The target was the bacterial large ribosomal subunit protein uL18.

Target sequence: MNKNQHKSNKRSRRRAQIRRSVVGGPERPRLAVYKSLNHIYAQVIDDLAGKTLLAASTRDKDLGADKTGNVAAAAAVGKRLADKAKAAGVSKVVFDRSGFRYHGRIKALADAARKGGLDF

Starting nanobody, numbered sequentially rather than by an antibody scheme: QVQLQESGGGLVQAGGSLRLSCAASGRTDLINYLAWFRQTPGKEREFVAAIKWSDGRTLYADSVKGRLTISRGNAKNTVSLQMNVLKPDDTAVYYCAALAFDGDTGEMYWGQGTQVTVSS

Backbone model:
Amino acid sequence: MNKNQHKSNKRSRRRAQIRRSVVGGPERPRLAVYKSLNHIYAQVIDDLAGKTLLAASTRDKDLGADKTGNVAAAAAVGKRLADKAKAAGVSKVVFDRSGFRYHGRIKALADAARKGGLDF
Amino acid sequence: QVQLQESGGGLVQAGGSLRLSCAASGRTDLINYLAWFRQTPGKEREFVAAIKWSDGRTLYADSVKGRLTISRGNAKNTVSLQMNVLKPDDTAVYYCAALAFDGDTGEMYWGQGTQVTVSS
């Protein structure tokens, strides 16, 4: 309990700080990434207008992933997000890892998005 | 850091017009967008309009489209918000904001706000 609560509280403080200091605009929107036990989510957000421009996640029915909670599924989300961004003319983002550490599924999503052409 | 000061607020009758102004100072070289937001008591700040500093492109919230116009002001590092055909629903504190980038990091700076009150 205390270890898990401390870990959760630390992540919440990191996410709150990043949101206050990581801000995206129309031409360089914010790539916000969040994960749960079995899923990973990515949004491209215009913080100026308060709009989500693009989204992809392991909950997408047509993602084609056999499993949703692994590195391969995270990479698939990253690639899908990059494909959507290219189609929408979004090339440059500011990355917001939402308090999660840059490894595992978060890193896999980010790496795949970069390989797909997103600049961050 | 960027400092912002609004002016031009006041009391106006419905159907009337008002022009707000905002002056930016400090590290104005970092400004990407200058924007207007508004807030009524008990609600979150709402995006109104923005102008990209480098090229003058404008963005508007759907709720104000066609009635409010953001433009560069007459003085250096200023923006104006021309507000026409005002409605009681436009009553709010109007905030000037700057979206500034220092490298990859974006940050929002805020003015203190100017009250606009639209009466019947």

All structures and binding changes here were predicted computationally, not measured in the lab.

## Round 1: T105V and E107K

Once T105V and E107K were made in the binder's CDR3, it was predicted to grip the target about as tightly as the starting design, which remained the current lead. The substitutions removed a hydroxyl and reversed a charge, but neither design had a reliable pose from which to read contacts.

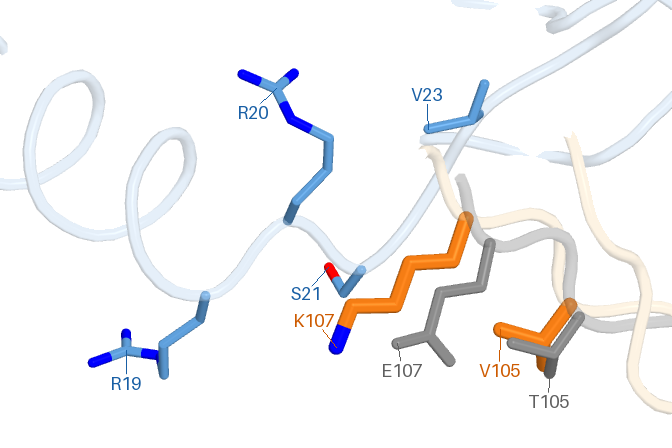
T105V and E107K with target R19, R20, S21 and V23, showing old side chains in gray, new ones in orange and target residues in blue. Here and below, any dashes link polar atoms that lie close in one sampled model; some don't hold up in repeat predictions, and the text doesn't count them.

## Round 2: K52F and L59I

Predicted binding after K52F and L59I was weaker. CDR2 lost a positive charge and gained an aromatic ring and a beta-branched side chain. With the binder's placement uncertain before and after, no contact explained the decline.

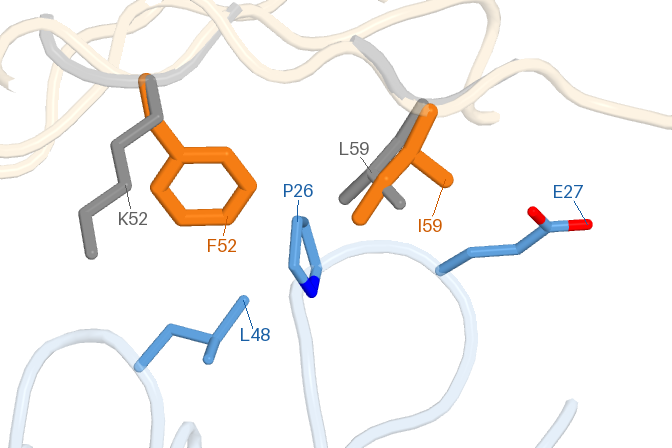
K52F and L59I with target P26, E27 and L48.

## Round 3: D104T and T105P

The pair D104T and T105P underperformed the current lead in the prediction. It removed an acid from CDR3 and added a proline, which restricts the backbone. Either could have mattered, and there was no dependable pose to consult.

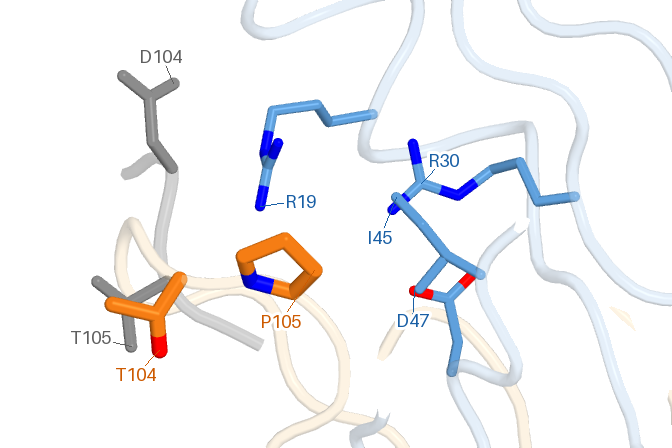
D104T and T105P with target R19, R30, I45 and D47.

## Round 4: Y33F and K52Y

With Y33F in CDR1 and K52Y in CDR2, the binder was expected to hold the target more loosely. Its position remained unresolved. Both declines involving binder K52 had removed its charge, but each had included a second substitution.

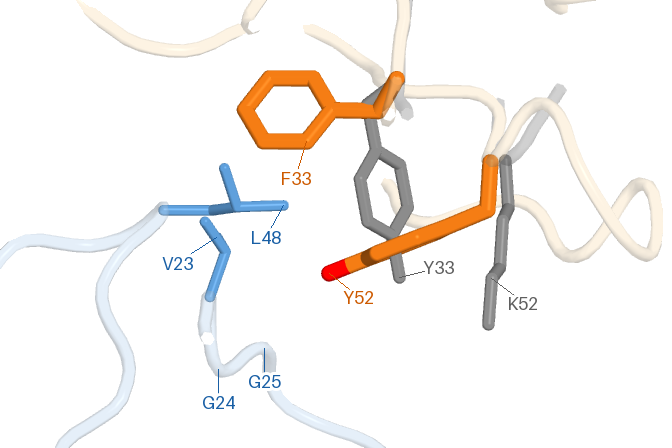
Y33F and K52Y with target V23, G24, G25 and L48.

## Round 5: A35F and G106S

Computed binding after A35F and G106S was weaker. The first added considerable bulk in CDR1, and the second replaced a flexible CDR3 glycine. No trustworthy contacts were available to tell their effects apart.

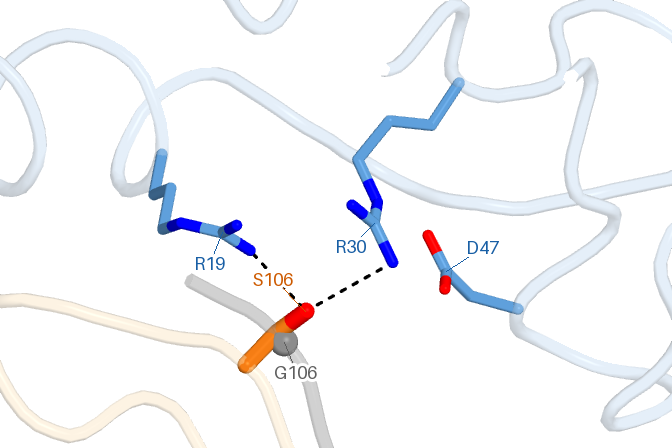
G106S with target R19, R30 and D47.

## Round 6: L59A

L59A ranked below the current lead in predicted binding. Trimming this CDR2 leucine removed hydrophobic surface that may have served the interface or the loop itself, though the uncertain poses left that open.

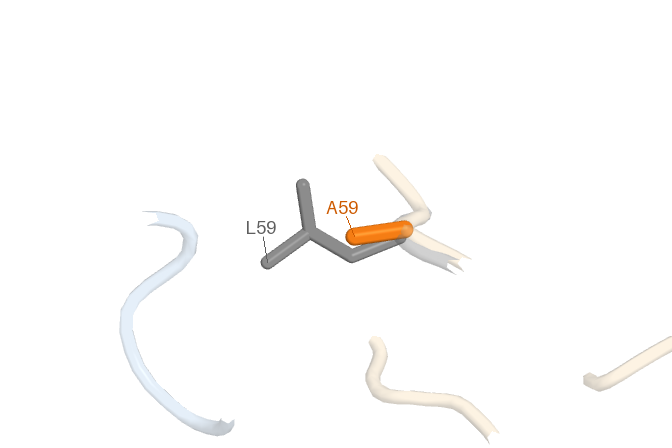
L59A, with no target residue close enough to be drawn.

## Round 7: D104G

Once D104G was made, the modelled grip loosened. This suggested that the CDR3 aspartate was useful, in line with round 3, but no partner could be assigned to it. None of the substitutions so far was carried forward.

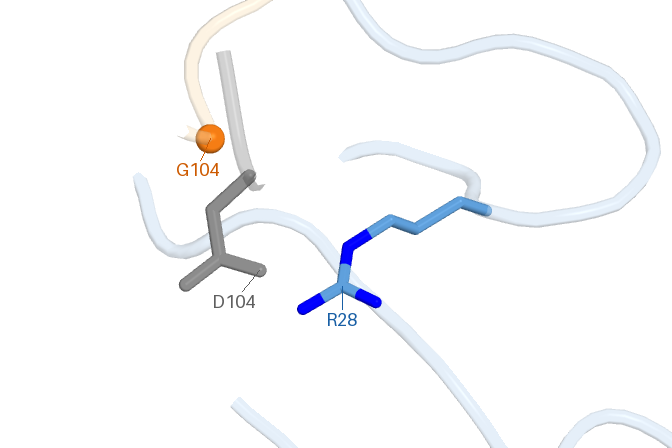
D104G with target R28.

## Round 8: F101W and E107R

Predicted binding after F101W and E107R was stronger, and this variant became the current lead. Where the starting design had no credible placement, CDR3 now had identifiable contacts: W101 packed against target R28 and V94, while R107 just grazed target V23.

Tryptophan's broad ring suits both the flat end of an arginine and the nonpolar side chain of a valine. The contacts pointed toward W101, but the two substitutions were never made separately, so the gain belonged to the pair.

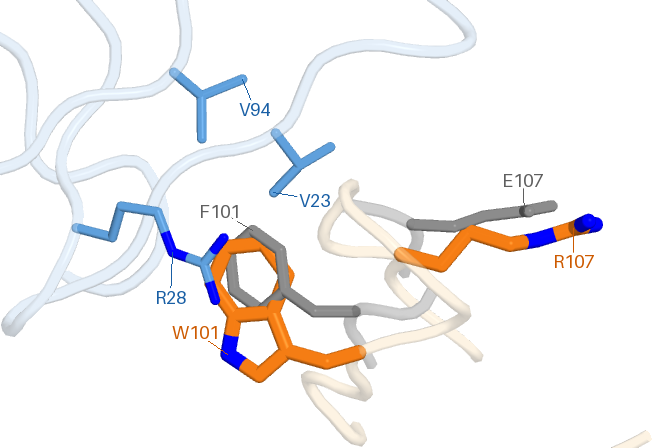
F101W and E107R with target V23, R28 and V94.

## Round 9: G103L

G103L fell far below the current lead in the prediction and was dropped. The CDR3 glycine had made no consistent target contact, yet leucine left the binder without a reliable pose. The contacts offered no explanation.

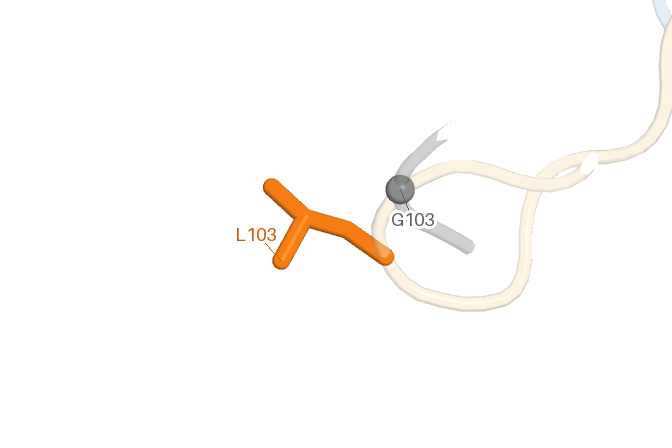
G103L, with no target residue close enough to be drawn.

## Round 10: N32D

With N32D in CDR1, the binder was predicted to grip much more tightly, and it became the current lead, retaining W101 and R107. The asparagine had only brushed target E27. The aspartate put a negative charge close to that glutamate, which would ordinarily be unfavorable.

However, binder R57 in CDR2 gained a salt bridge to target E27. The benefit may therefore have been indirect, with D32 helping to arrange the nearby basic side chains.

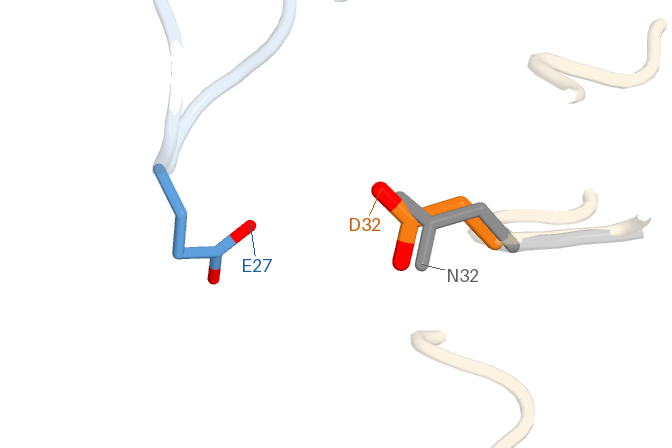
N32D with target E27.

## Round 11: L99N

Modelled binding after L99N was much weaker. The CDR3 leucine had lightly touched target V23, G25 and P26, and with asparagine the pose became uncertain. A polar amide was plausibly a poor match for this largely nonpolar stretch of loop.

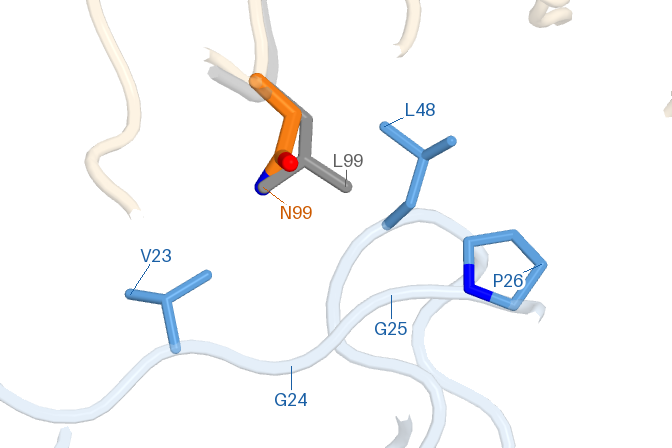
L99N with target V23, G24, G25, P26 and L48.

## Round 12: D32R and G106I

Together, D32R and G106I were predicted to underperform the current lead by a wide margin. Binder D32 had sat near target E27, and binder G106 had skimmed target S21 and V23. Arginine might have seemed a better partner for the glutamate, and isoleucine for the valine, but the variant had no dependable pose. Neither substitution could be blamed alone.

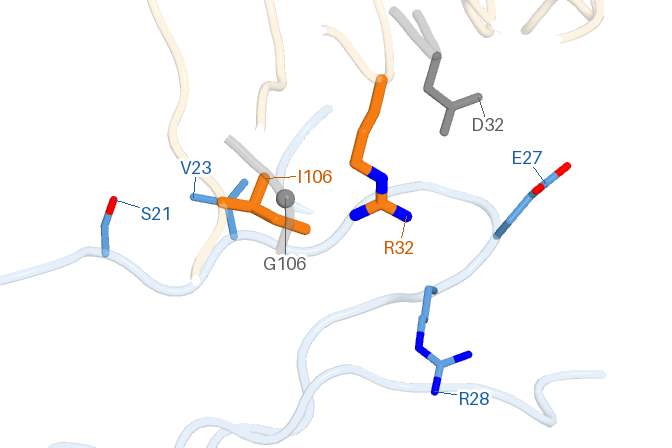
D32R and G106I with target S21, V23, E27 and R28.

## Round 13: L99T and W101M

Once L99T and W101M were made, the expected grip was far looser. Binder L99 had bordered target V23, G25 and P26, and W101 had rested against target R28 and V94. Afterward the binder could not be placed reliably. Both replacements offered less nonpolar surface, a possible cause that could not be divided between them.

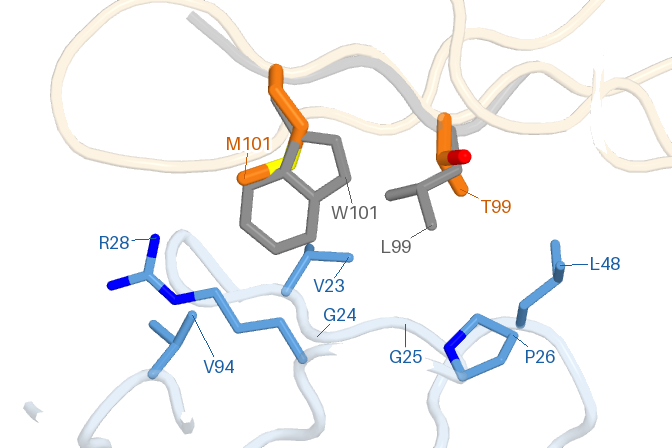
L99T and W101M with target V23, G24, G25, P26, R28, L48 and V94.

## Round 14: G106S

Predicted binding after G106S alone was much weaker. Whereas the glycine had only grazed target S21 and V23, serine packed against V23 and hydrogen-bonded to its backbone. Binder M108 also gained packing against that valine, and binder D32 formed a salt bridge with target R28.

Binder D104, however, lost both its packing and its salt bridge with target R28. Serine may have shifted CDR3 at a cost that the new contacts did not repay.

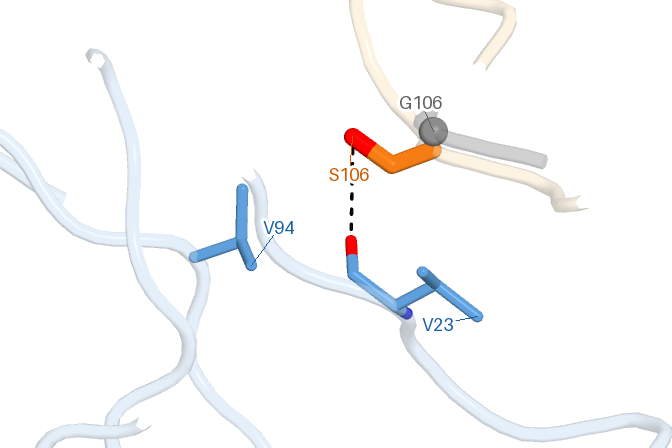
G106S with target V23 and V94.

## Round 15: G103I

G103I roughly matched the current lead in the prediction and was not adopted. Both glycine and isoleucine made only glancing contact with target R28, while binder K52 lost its packing against target E27. Position 103 could evidently accept bulk, and the contacts did not explain why leucine had fared so differently on the earlier lead.

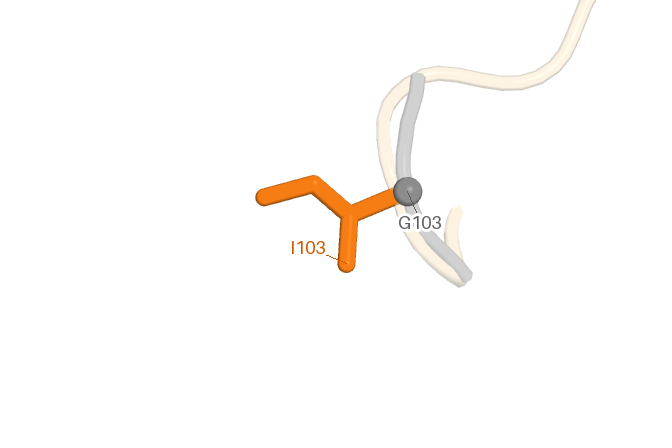
G103I, with no target residue close enough to be drawn.

## Round 16: D32G and L59F

With D32G and L59F, the binder was computed to hold far more loosely and had no reliable pose. Binder D32 had been near target E27, and L59 had lightly touched target P26 and L48. Losing the aspartate could have undone the gain of round 10, or phenylalanine could have fitted poorly.

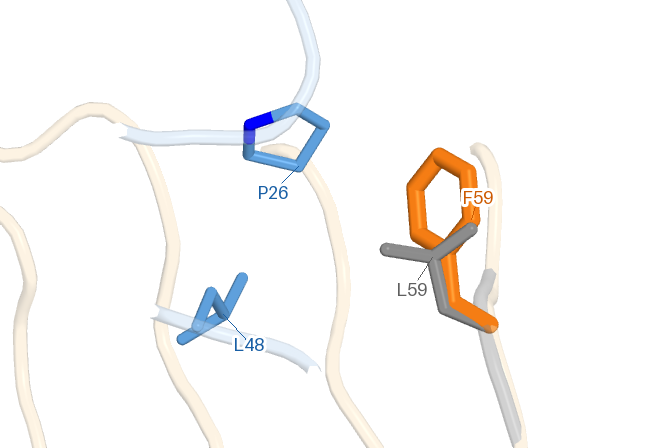
L59F with target P26 and L48.

## Round 17: L99G

Expected binding after L99G was much weaker. The leucine's light contacts with target V23, G25 and P26 gave way to an unresolved pose. Together with the asparagine and threonine variants, this suggested that binder position 99 needed hydrophobic bulk, perhaps to support CDR3 as much as to touch the target.

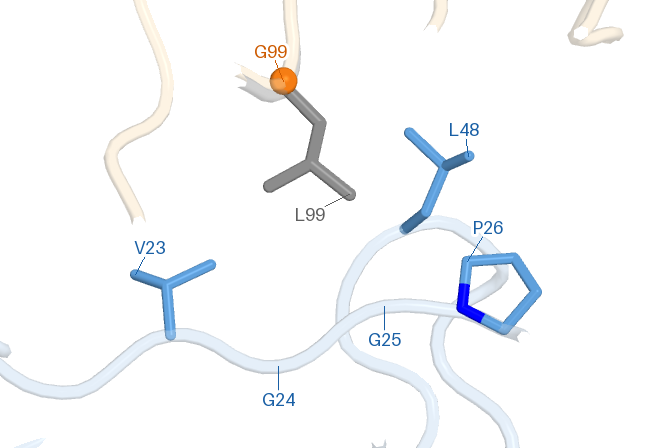
L99G with target V23, G24, G25, P26 and L48.

## Round 18: D32A and K52Y

The combination of D32A and K52Y trailed the current lead by a large predicted margin. It removed the like charge beside target E27, but also the lysine that had packed against that glutamate and formed a salt bridge with it. No dependable pose remained. Tyrosine could not replace the ionic pairing, though the loss of D32 may also have contributed.

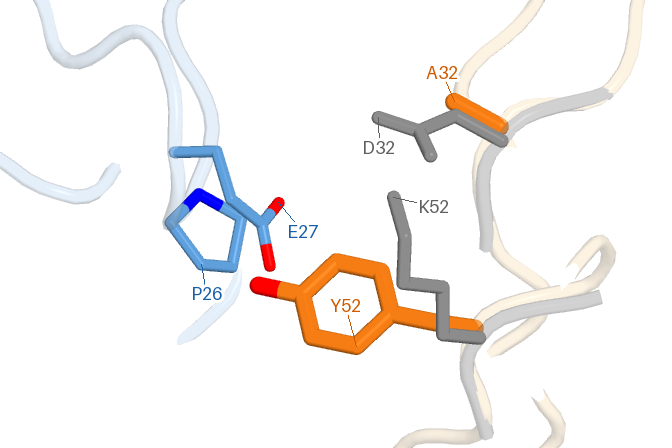
D32A and K52Y with target P26 and E27.

## Round 19: W101D

Once W101D was made, the modelled grip was far looser. Tryptophan's packing against target R28 and V94 was exchanged for a salt bridge to R28. The backbones of binder G103 and D104 gained hydrogen bonds to that arginine, and binder L99 packed against target V23.

As in round 14, though, binder D104 lost its packing and salt bridge with target R28. The new polar contacts apparently could not make up for that loss and the missing ring.

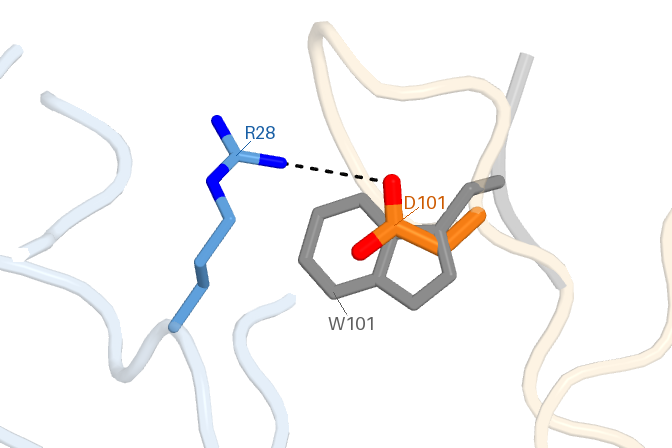
W101D with target R28.

## The final design

The best design overall came from round 10 and carried N32D, F101W and E107R. It was predicted to bind much more strongly than the starting nanobody, with moderate confidence in the modelled interface.

Final sequence: QVQLQESGGGLVQAGGSLRLSCAASGRTDLIDYLAWFRQTPGKEREFVAAIKWSDGRTLYADSVKGRLTISRGNAKNTVSLQMNVLKPDDTAVYYCAALAWDGDTGRMYWGQGTQVTVSS

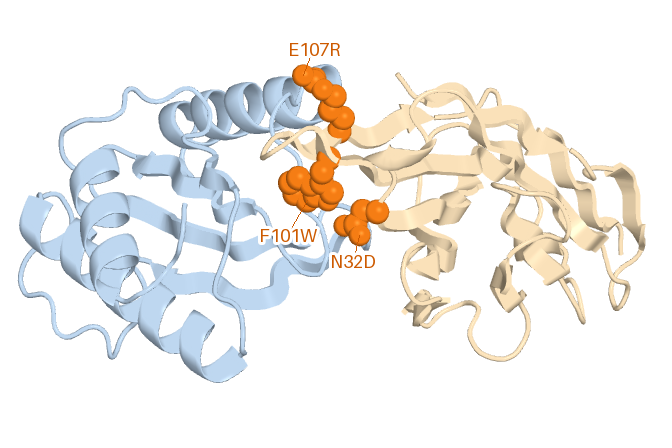
The final complex, with the target in pale blue, the binder in pale orange and the side chains that differ from the start as orange spheres.

## What the target wants from a binder

The predictions favored a binder that engaged target E27, R28 and L48, on a site made mostly of loops. Target E27 was met by basic side chains at binder positions 52 and 57 and a hydrogen bond from Y33, which also packed against target P26, E27 and L48. Aspartate was favored at binder position 32 despite its like charge. Target R28 was best served by a large aromatic at binder position 101, which also reached target V94, together with an acid at 104.

Target L48 lay against binder A50, M108 and the framework residues F37 and F47, with F47 also covering target A49. This hydrophobic patch was modelled but never tested by substitution. The predictions also favored keeping leucine at binder positions 59 and 99 and glycine at 106.

They argued against shrinking binder L99 or making it polar, trading the ring at 101 for a charge, and adding contacts at the expense of the salt bridge between binder D104 and target R28.